A binder for this site faces a mixed chemical problem: hydrophobic side chains lie beside acidic and basic ones, spread over helices and loops. It has to cover the oily parts while accommodating the charges and backbone groups around them. The target is a response regulator transcription factor from Adlercreutzia, possibly a single domain of it, and the binder is a nanobody.

Target sequence: LPVRVPLEARCAALAEPFVLSPREAEILVYLARGFSHTYIAKDLVLSVSTVRTHVRNIYRKLGIGKREELIHLVVEE

Starting nanobody: DVQLQASGGGSVQAGGSLRLSCVASQNVLSFYLMGWYRQVPGSQRERVALITRRNPDYAGSVEGRFTISRDNAKNSIYLQMNNLKPEDSAVYYCRAFRGRDYWGQGTQVTVSS

The two are predicted to dock like this:
């Protein structure tokens, strides 16, 4: 049977190679799960504009421009 | 499997230049990240330069002096190192990331005063 790596672990494995801050790595998990910026802001007790800035920085560091690319990076081997 | 072969190291005087090459056994565009790290004995590997599918990134200590580039036709990345300093002396390693890390064997760079 195939062994599946949990989504959280896949996201965590990106932090060091892509030089993500701890907060960016945390938000990455929310993005990979499909949560909205508003939800992330509420759950992490941040402003929506702060979340938006983190998401932009995450995308820049990962070298992606859209969510399709994020999913490929996180879930594909 | 994925194999990375680094080459181009050597000895140079301070102020000199070297160009490192890393040849991958697979298409370099298939990796989400490639890059160069360096290590002196007794220390952890430190990031030197990275290249994603869209943009390069440099450690502050080398910015303006080093340039990372990709040659898709040769399945290679390069590190052009200019204005070398003694503190740049290290073993340089090529790294590629796609779901997991792949590391090449190192190439020694020695910069004398």
């Amino acid at each position: 049977l195939p062994v599946r790596v949990p989504l959280e672990a896949r996201c965590a494995a990106l932090a060091e190679p892509f030089v993500l801050s701890p907060r960016e790595a945390e938000i990455l998990v929310y993005l990979a799960r499909g949560f909205s910026h508003t939800y992330i802001a509420k759950d992490l007790v941040l402003s929506v504009s702060t979340v938006r800035t983190h998401v932009r920085n995450i995308y820049r560091k990962l070298g992606i421009g859209k969510r399709e690319e994020l999913i490929h990076l996180v879930v594909e081997e | 499997d994925v194999q990375l072969q680094a080459s181009g190291g050597g000895s140079v005087q301070a102020g000199g230049s070297l160009r490192l090459s890393c040849v991958a056994s697979q298409n370099v565009l298939s990796f989400y990240l490639m890059g160069w790290y360096r290590q002196v004995p007794g220390s952890q590997r430190e990031r030197v330069a990275l290249i994603t599918r869209r943009n390069p990134d440099y450690a502050g200590s080398v910015e303006g002096r080093f340039t990372i580039s990709r040659d898709n036709a040769k399945n290679s990345i390069y590190l052009q190192m200019n204005n070398l300093k003694p503190e740049d002396s290290a073993v340089y390693y090529c790294r590629a990331f796609r779901g997991r890390d792949y590391w090449g064997q190192g190439t020694q760079v020695t910069v004398s005063s």

All structures and binding effects here are computed, not measured. Residues are numbered sequentially along each chain, without an antibody numbering scheme. Each trial mutates the best design so far and is compared with it, and mutations carry forward only where stated.

## Trial 1

Problem: Classify the predicted effect of T52V on binding as increased, decreased or unchanged.

Solution: Sharply decreased. Thr52, in the binder's CDR2 loop, rests against the target's Phe18, Leu62 and Gly63, and the variant cannot be placed reliably. Valine has a similar shape but no hydroxyl, so polarity may matter here, although threonine shows no hydrogen bond to the target.

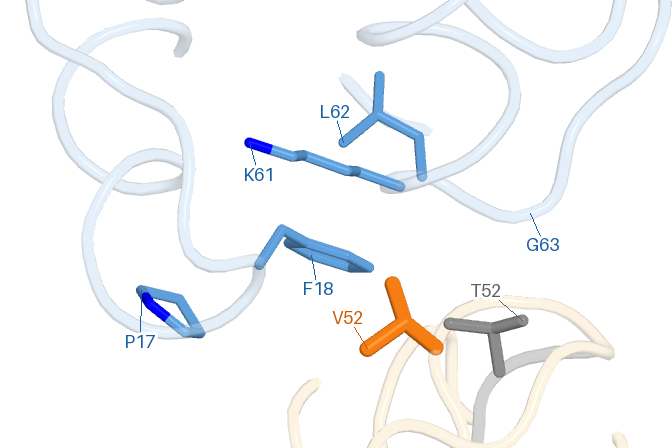
T52V laid onto the earlier design's pose, with the old side chain gray, the new one orange, and target residues including Phe18, Leu62 and Gly63 blue. Throughout, dashed lines are the polar contacts of just the one model drawn; the discussion ignores those that don't recur across predictions.

## Trial 2

Problem: Does the L50R, R98K variant lose predicted affinity?

Solution: Yes, a great deal, and its pose is uncertain. Leu50 in CDR2 only grazes the target's Pro17 and Val19, while Arg98 in CDR3 lies against its Glu77. A long, charged side chain may fit poorly near that nonpolar pair, but either mutation could be responsible.

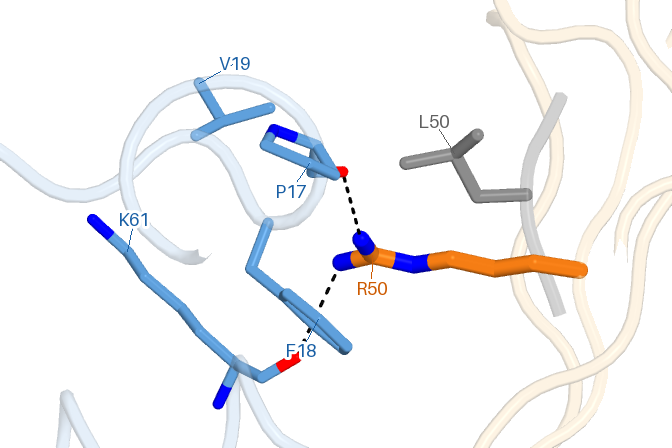
L50R near the target's Pro17, Phe18 and Val19.

## Trial 3

Problem: What consequence do R54K and F97L together have for modelled binding?

Solution: It becomes much weaker, with no dependable pose. Arg54 in CDR2 forms a salt bridge with the target's Glu69, hydrogen-bonds to its Gly63 backbone and contacts Gly63 and Ile64. Phe97 in CDR3 covers the target's Leu14, Pro17 and Phe18. Lysine has fewer hydrogen-bond donors and leucine lacks a ring, but their effects cannot be separated.

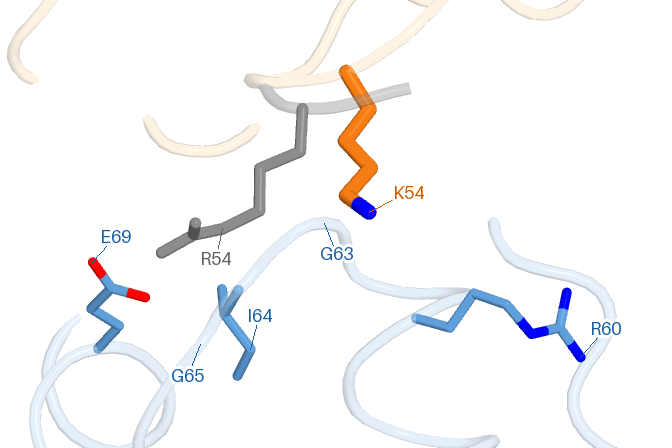
R54K near the target's Gly63, Ile64 and Glu69.

## Trial 4

Problem: Is binding predicted to increase, decrease or stay unchanged with Y32F?

Solution: It decreases. Tyr32 in CDR1 leans on the target's Leu73 and hydrogen-bonds to its His72 backbone. The variant's placement is doubtful, but only a hydroxyl has been removed, which suggests that the hydrogen bond contributes.

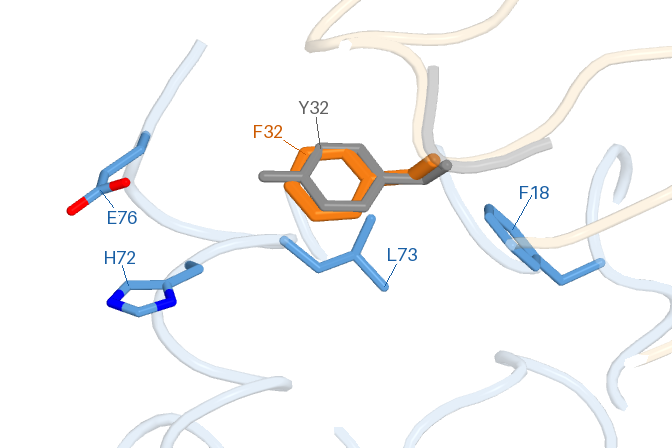
Y32F near the target's His72 and Leu73.

## Trial 5

Problem: Is the L33S, R95K variant expected to lose affinity?

Solution: Yes, heavily, and no trustworthy pose emerges. Leu33 in CDR1 sits on the target's Pro17 and Phe18, while Arg95 in CDR3 touches Pro17 and forms a salt bridge with the target's Glu16. Serine gives up hydrophobic bulk and lysine reshapes the charged group, so either could be costly.

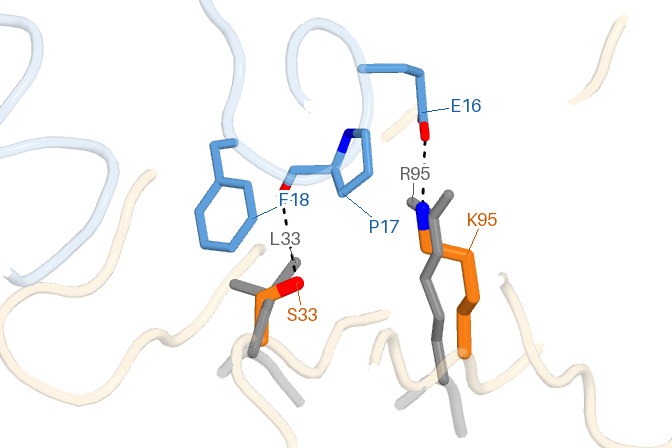
L33S and R95K near the target's Glu16, Pro17 and Phe18.

## Trial 6

Problem: What does Y32N do to computed binding?

Solution: Binding becomes much weaker, and the pose is unresolved. Asparagine can form hydrogen bonds, but it is probably too short to replace tyrosine against the target's His72 and Leu73. The loss exceeds that with phenylalanine, suggesting that both ring and hydroxyl count.

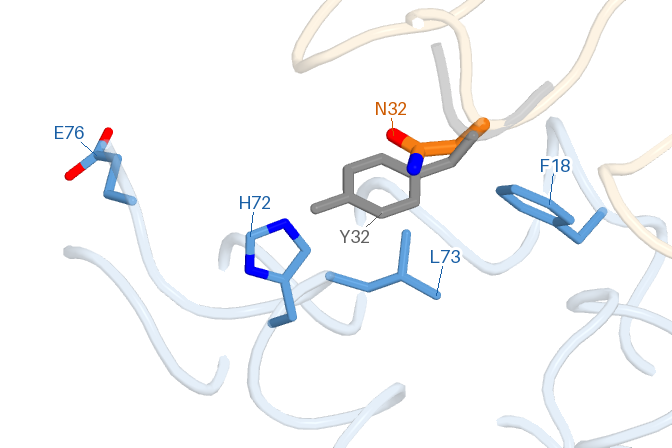
Y32N near the target's His72 and Leu73.

## Trial 7

Problem: Classify the predicted effect of L33V on binding.

Solution: Greatly decreased, with no reliable placement. Valine remains hydrophobic but is shorter and branches closer to the backbone. It may fail to reach the target's Pro17 and Phe18 as leucine does.

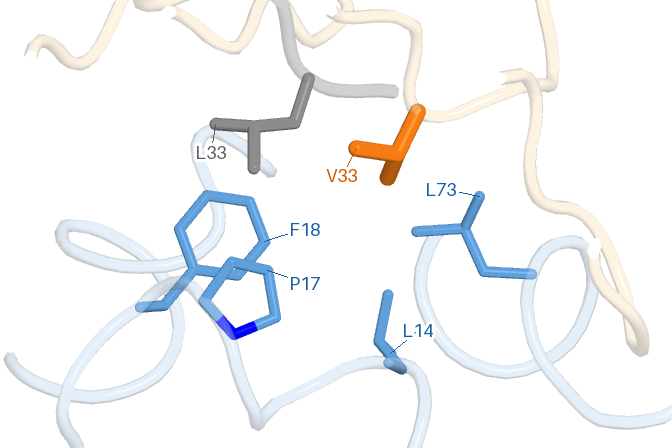
L33V near the target's Pro17 and Phe18.

## Trial 8

Problem: Does the R54Y variant lose modelled affinity?

Solution: Yes, by a wide margin, and its pose is in doubt. Tyrosine offers bulk and a hydroxyl but cannot form a salt bridge with the target's Glu69. Its rigid ring may also miss arginine's hydrogen bond to the target's Gly63.

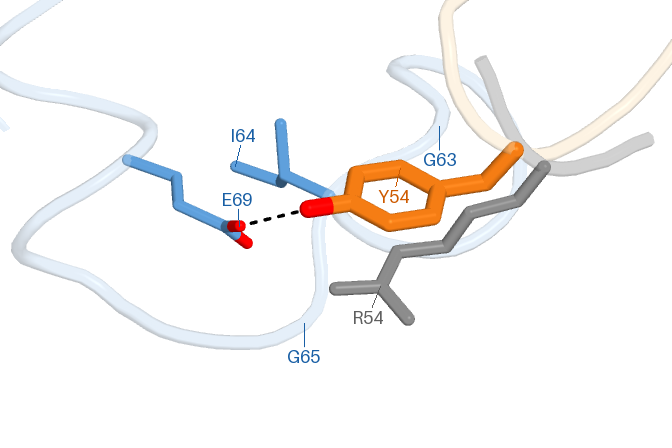
R54Y near the target's Gly63, Ile64 and Glu69.

## Trial 9

Problem: What consequence does R95K alone have for predicted binding?

Solution: It becomes much weaker, without a credible pose. Lysine keeps the positive charge, so charge alone seems insufficient. Arginine's longer reach and flat guanidinium group may let it pair with the target's Glu16 while lying against Pro17.

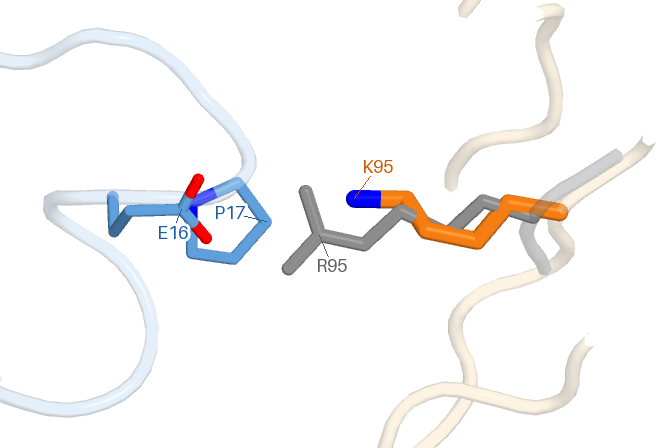
R95K near the target's Glu16 and Pro17.

## Trial 10

Problem: Does computed binding increase, decrease or stay unchanged with R54H?

Solution: It decreases steeply, and the variant has no convincing placement. Histidine is shorter than arginine and mostly neutral. It probably cannot engage the target's Gly63 backbone and Glu69 together.

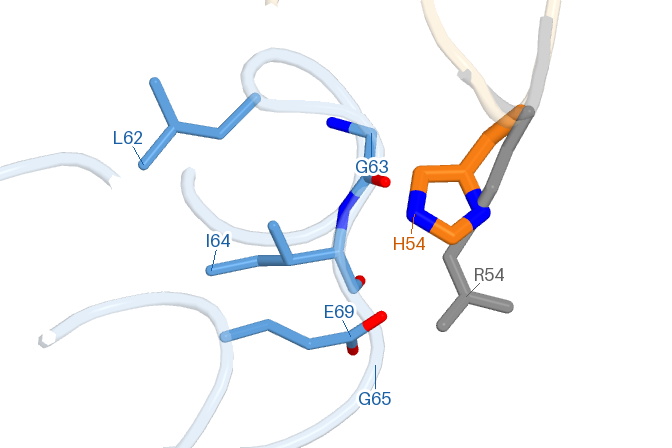
R54H laid onto the earlier design's pose, near the target's Gly63, Ile64 and Glu69.

## Trial 11

Problem: Does the D101S variant lose predicted affinity?

Solution: No, it gains affinity. Asp101 in CDR3 holds a negative charge close to the target's Glu16, whereas serine makes no lasting contact with the target. The gain probably comes from relieving that repulsion. D101S is carried forward.

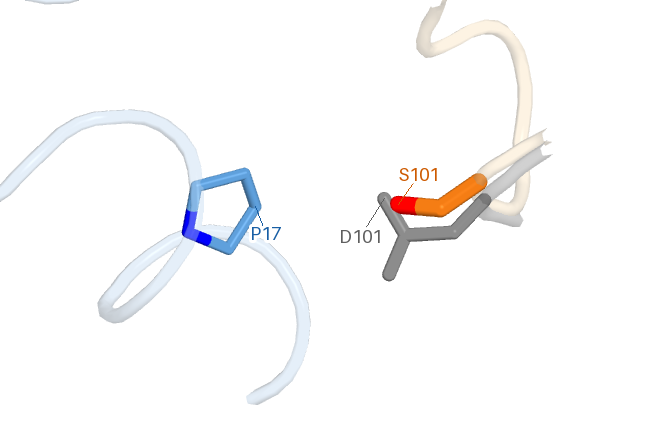
D101S near the target's Pro17.

## Trial 12

Problem: What consequence does L33R have for modelled binding?

Solution: It becomes far weaker, and the pose is unreliable. Arginine has ample length, but it brings a charge to where leucine meets the target's nonpolar Pro17 and Phe18. Taken with valine, this suggests a need for both the right size and hydrophobicity.

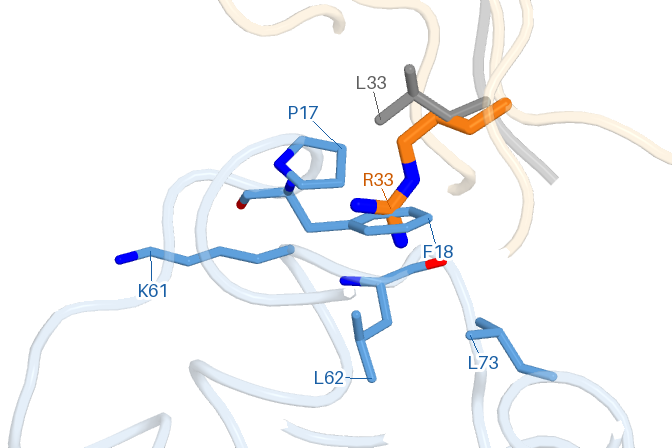
L33R laid onto the earlier design's pose, near the target's Pro17 and Phe18.

## Trial 13

Problem: Classify the predicted effect of T52S on binding.

Solution: Strongly decreased, with an uncertain pose. Serine keeps the hydroxyl but drops a methyl group beside the target's Phe18, Leu62 and Gly63. Since valine also fares badly, the position seems to need polarity combined with some bulk.

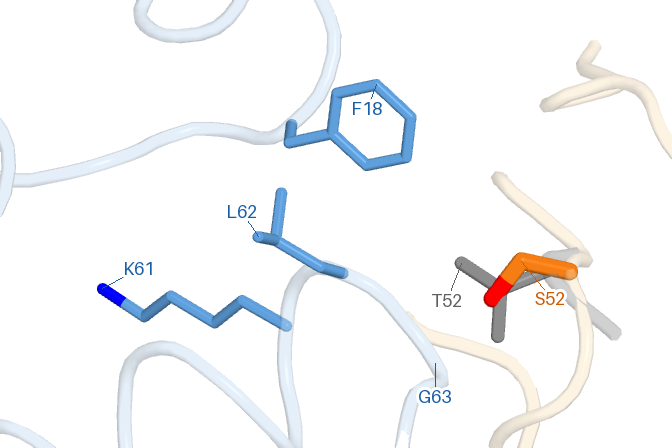
T52S laid onto the earlier design's pose, near the target's Phe18, Leu62 and Gly63.

## Trial 14

Problem: Is the L33V, R95I variant expected to lose affinity?

Solution: Yes, severely, and it cannot be positioned with confidence. Isoleucine cannot replace arginine's salt bridge to the target's Glu16. However, L33V alone is already very damaging in the starting design, so the share due to R95I is unknown.

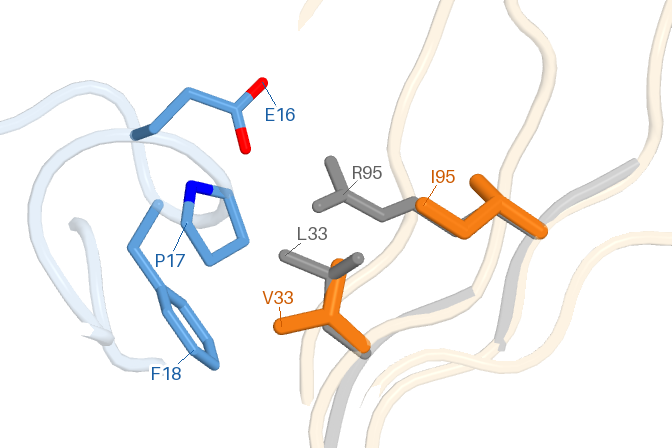
L33V and R95I near the target's Glu16, Pro17 and Phe18.

## Trial 15

Problem: What does L33P do to computed binding?

Solution: Binding becomes much weaker, with no settled pose. Proline is nonpolar but curls back onto its own backbone. It probably falls short of the target's Pro17 and Phe18, and it may also distort CDR1.

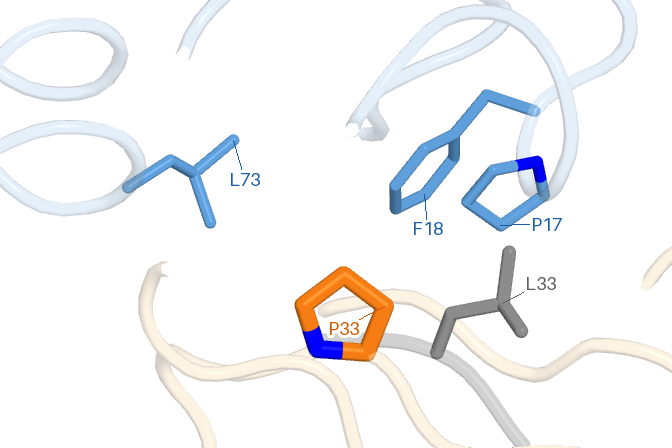
L33P near the target's Pro17 and Phe18.

## Trial 16

Problem: Is binding predicted to increase, decrease or stay unchanged with F97Y?

Solution: It increases. Tyrosine covers the same target residues as phenylalanine, Leu14, Pro17 and Phe18, and the binder's Arg98 gains contact with the target's Glu76. The added hydroxyl shows no hydrogen bond to the target, so the contacts only partly explain the gain. F97Y is carried forward.

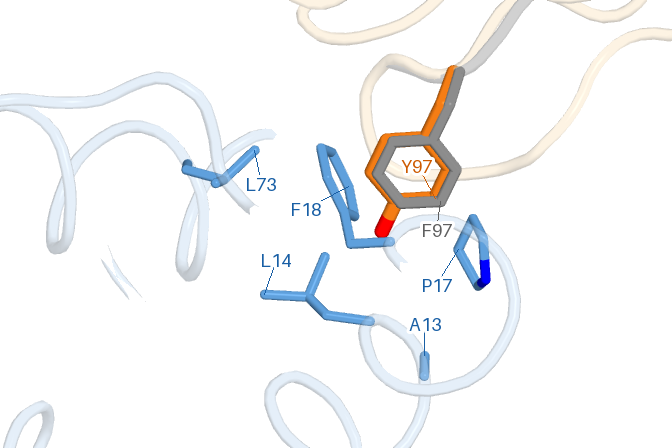
F97Y near the target's Leu14, Pro17 and Phe18.

## Trial 17

Problem: Does the P56I, D57E variant lose modelled affinity?

Solution: No, it gains affinity. Neither Pro56 nor Asp57 in CDR2 touches the target consistently, and nor does Ile56, but the longer Glu57 forms a salt bridge with the target's Arg60. Meanwhile, the binder's Leu33 loses contact with the target's Pro17, as does Thr52 with Gly63. The salt bridge is a plausible cause of the gain, though replacing proline could also alter the loop, and neither mutation is tested alone. Both are carried forward.

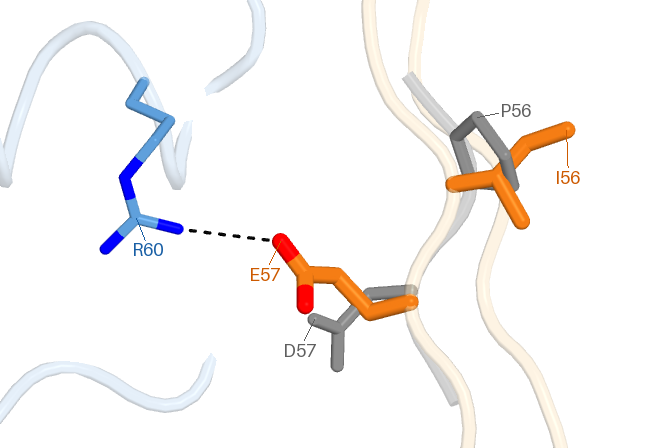
D57E and P56I near the target's Arg60.

## Trial 18

Problem: What consequence does T52N have for predicted binding?

Solution: Essentially none. Thr52 now rests only on the target's Phe18. Asparagine instead hydrogen-bonds to the backbone of the target's Arg60 and Lys61 and touches Leu62 and Gly63, while the binder's Leu33 regains the target's Pro17. The new bonds may merely offset the lost Phe18 contact and the cost of stripping water from an amide. Threonine stays.

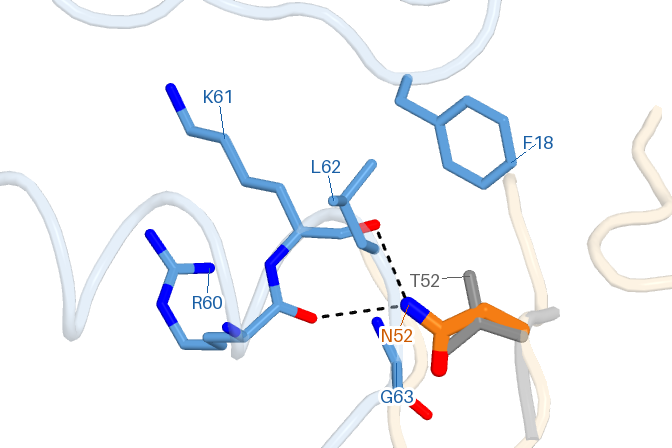
T52N near the target's Phe18, Arg60, Lys61, Leu62 and Gly63.

## Trial 19

Problem: Classify the predicted effect of T52N with G99Y on binding.

Solution: Greatly decreased. Gly99 in CDR3 only brushes the target's Glu76 and Glu77, whereas tyrosine presses against its Leu73, Val75 and Glu76. The binder's Tyr32 loses its hydrogen bond and packing with Glu76, and Arg98 loses its packing there too. Asn52 bonds to the target's Lys61 backbone and touches Gly63, and Leu33 again reaches Pro17. Because T52N alone changes little, G99Y is the likely cause, perhaps by displacing better partners for Glu76. Neither mutation is kept.

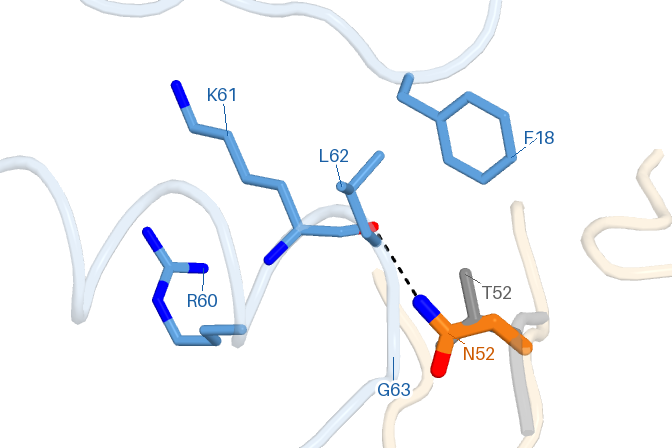
T52N near the target's Phe18, Lys61 and Gly63.

## What this target wants

The best design overall carries P56I, D57E, F97Y and D101S. It is predicted to bind far better than the starting nanobody, and its interface is modelled with confidence.

Final nanobody: DVQLQASGGGSVQAGGSLRLSCVASQNVLSFYLMGWYRQVPGSQRERVALITRRNIEYAGSVEGRFTISRDNAKNSIYLQMNNLKPEDSAVYYCRAYRGRSYWGQGTQVTVSS

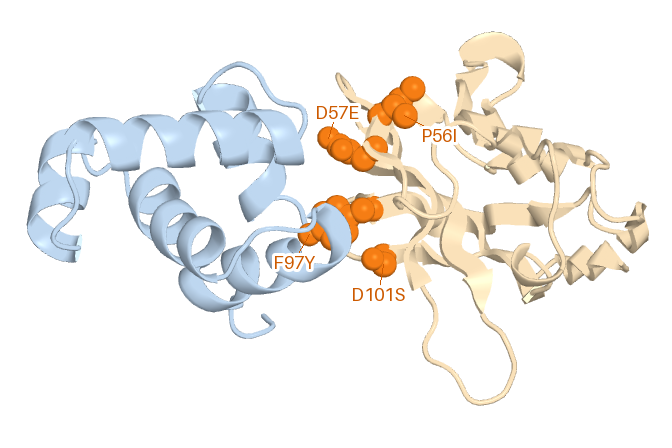
The final complex, with the target pale blue, the binder pale orange and side chains that differ from the start as orange spheres.

The predictions favor well-fitted cover for the target's Leu14, Pro17 and Phe18: tyrosine at binder position 97, leucine at 33, and a modestly sized polar residue at 52, either threonine or asparagine. They also favor tyrosine at 32, which in the final model lies against the target's Leu73 and hydrogen-bonds to Glu76.

Around this patch, they favor long side chains of complementary charge. The binder's Arg54 pairs with the target's Glu69 and bonds to the Gly63 backbone, while Arg95 pairs with Glu16. Arg98 pairs with the target's Glu76 and Glu57 with its Arg60, though neither is tested alone.

The predictions disfavor an acid at binder position 101 near the target's Glu16, shorter or charged replacements for Leu33, and valine or serine at 52. They also argue against replacing Tyr32, Arg54 or Arg95, even with a close chemical relative, and probably against a bulky ring at 99, where new contacts come at the expense of existing ones.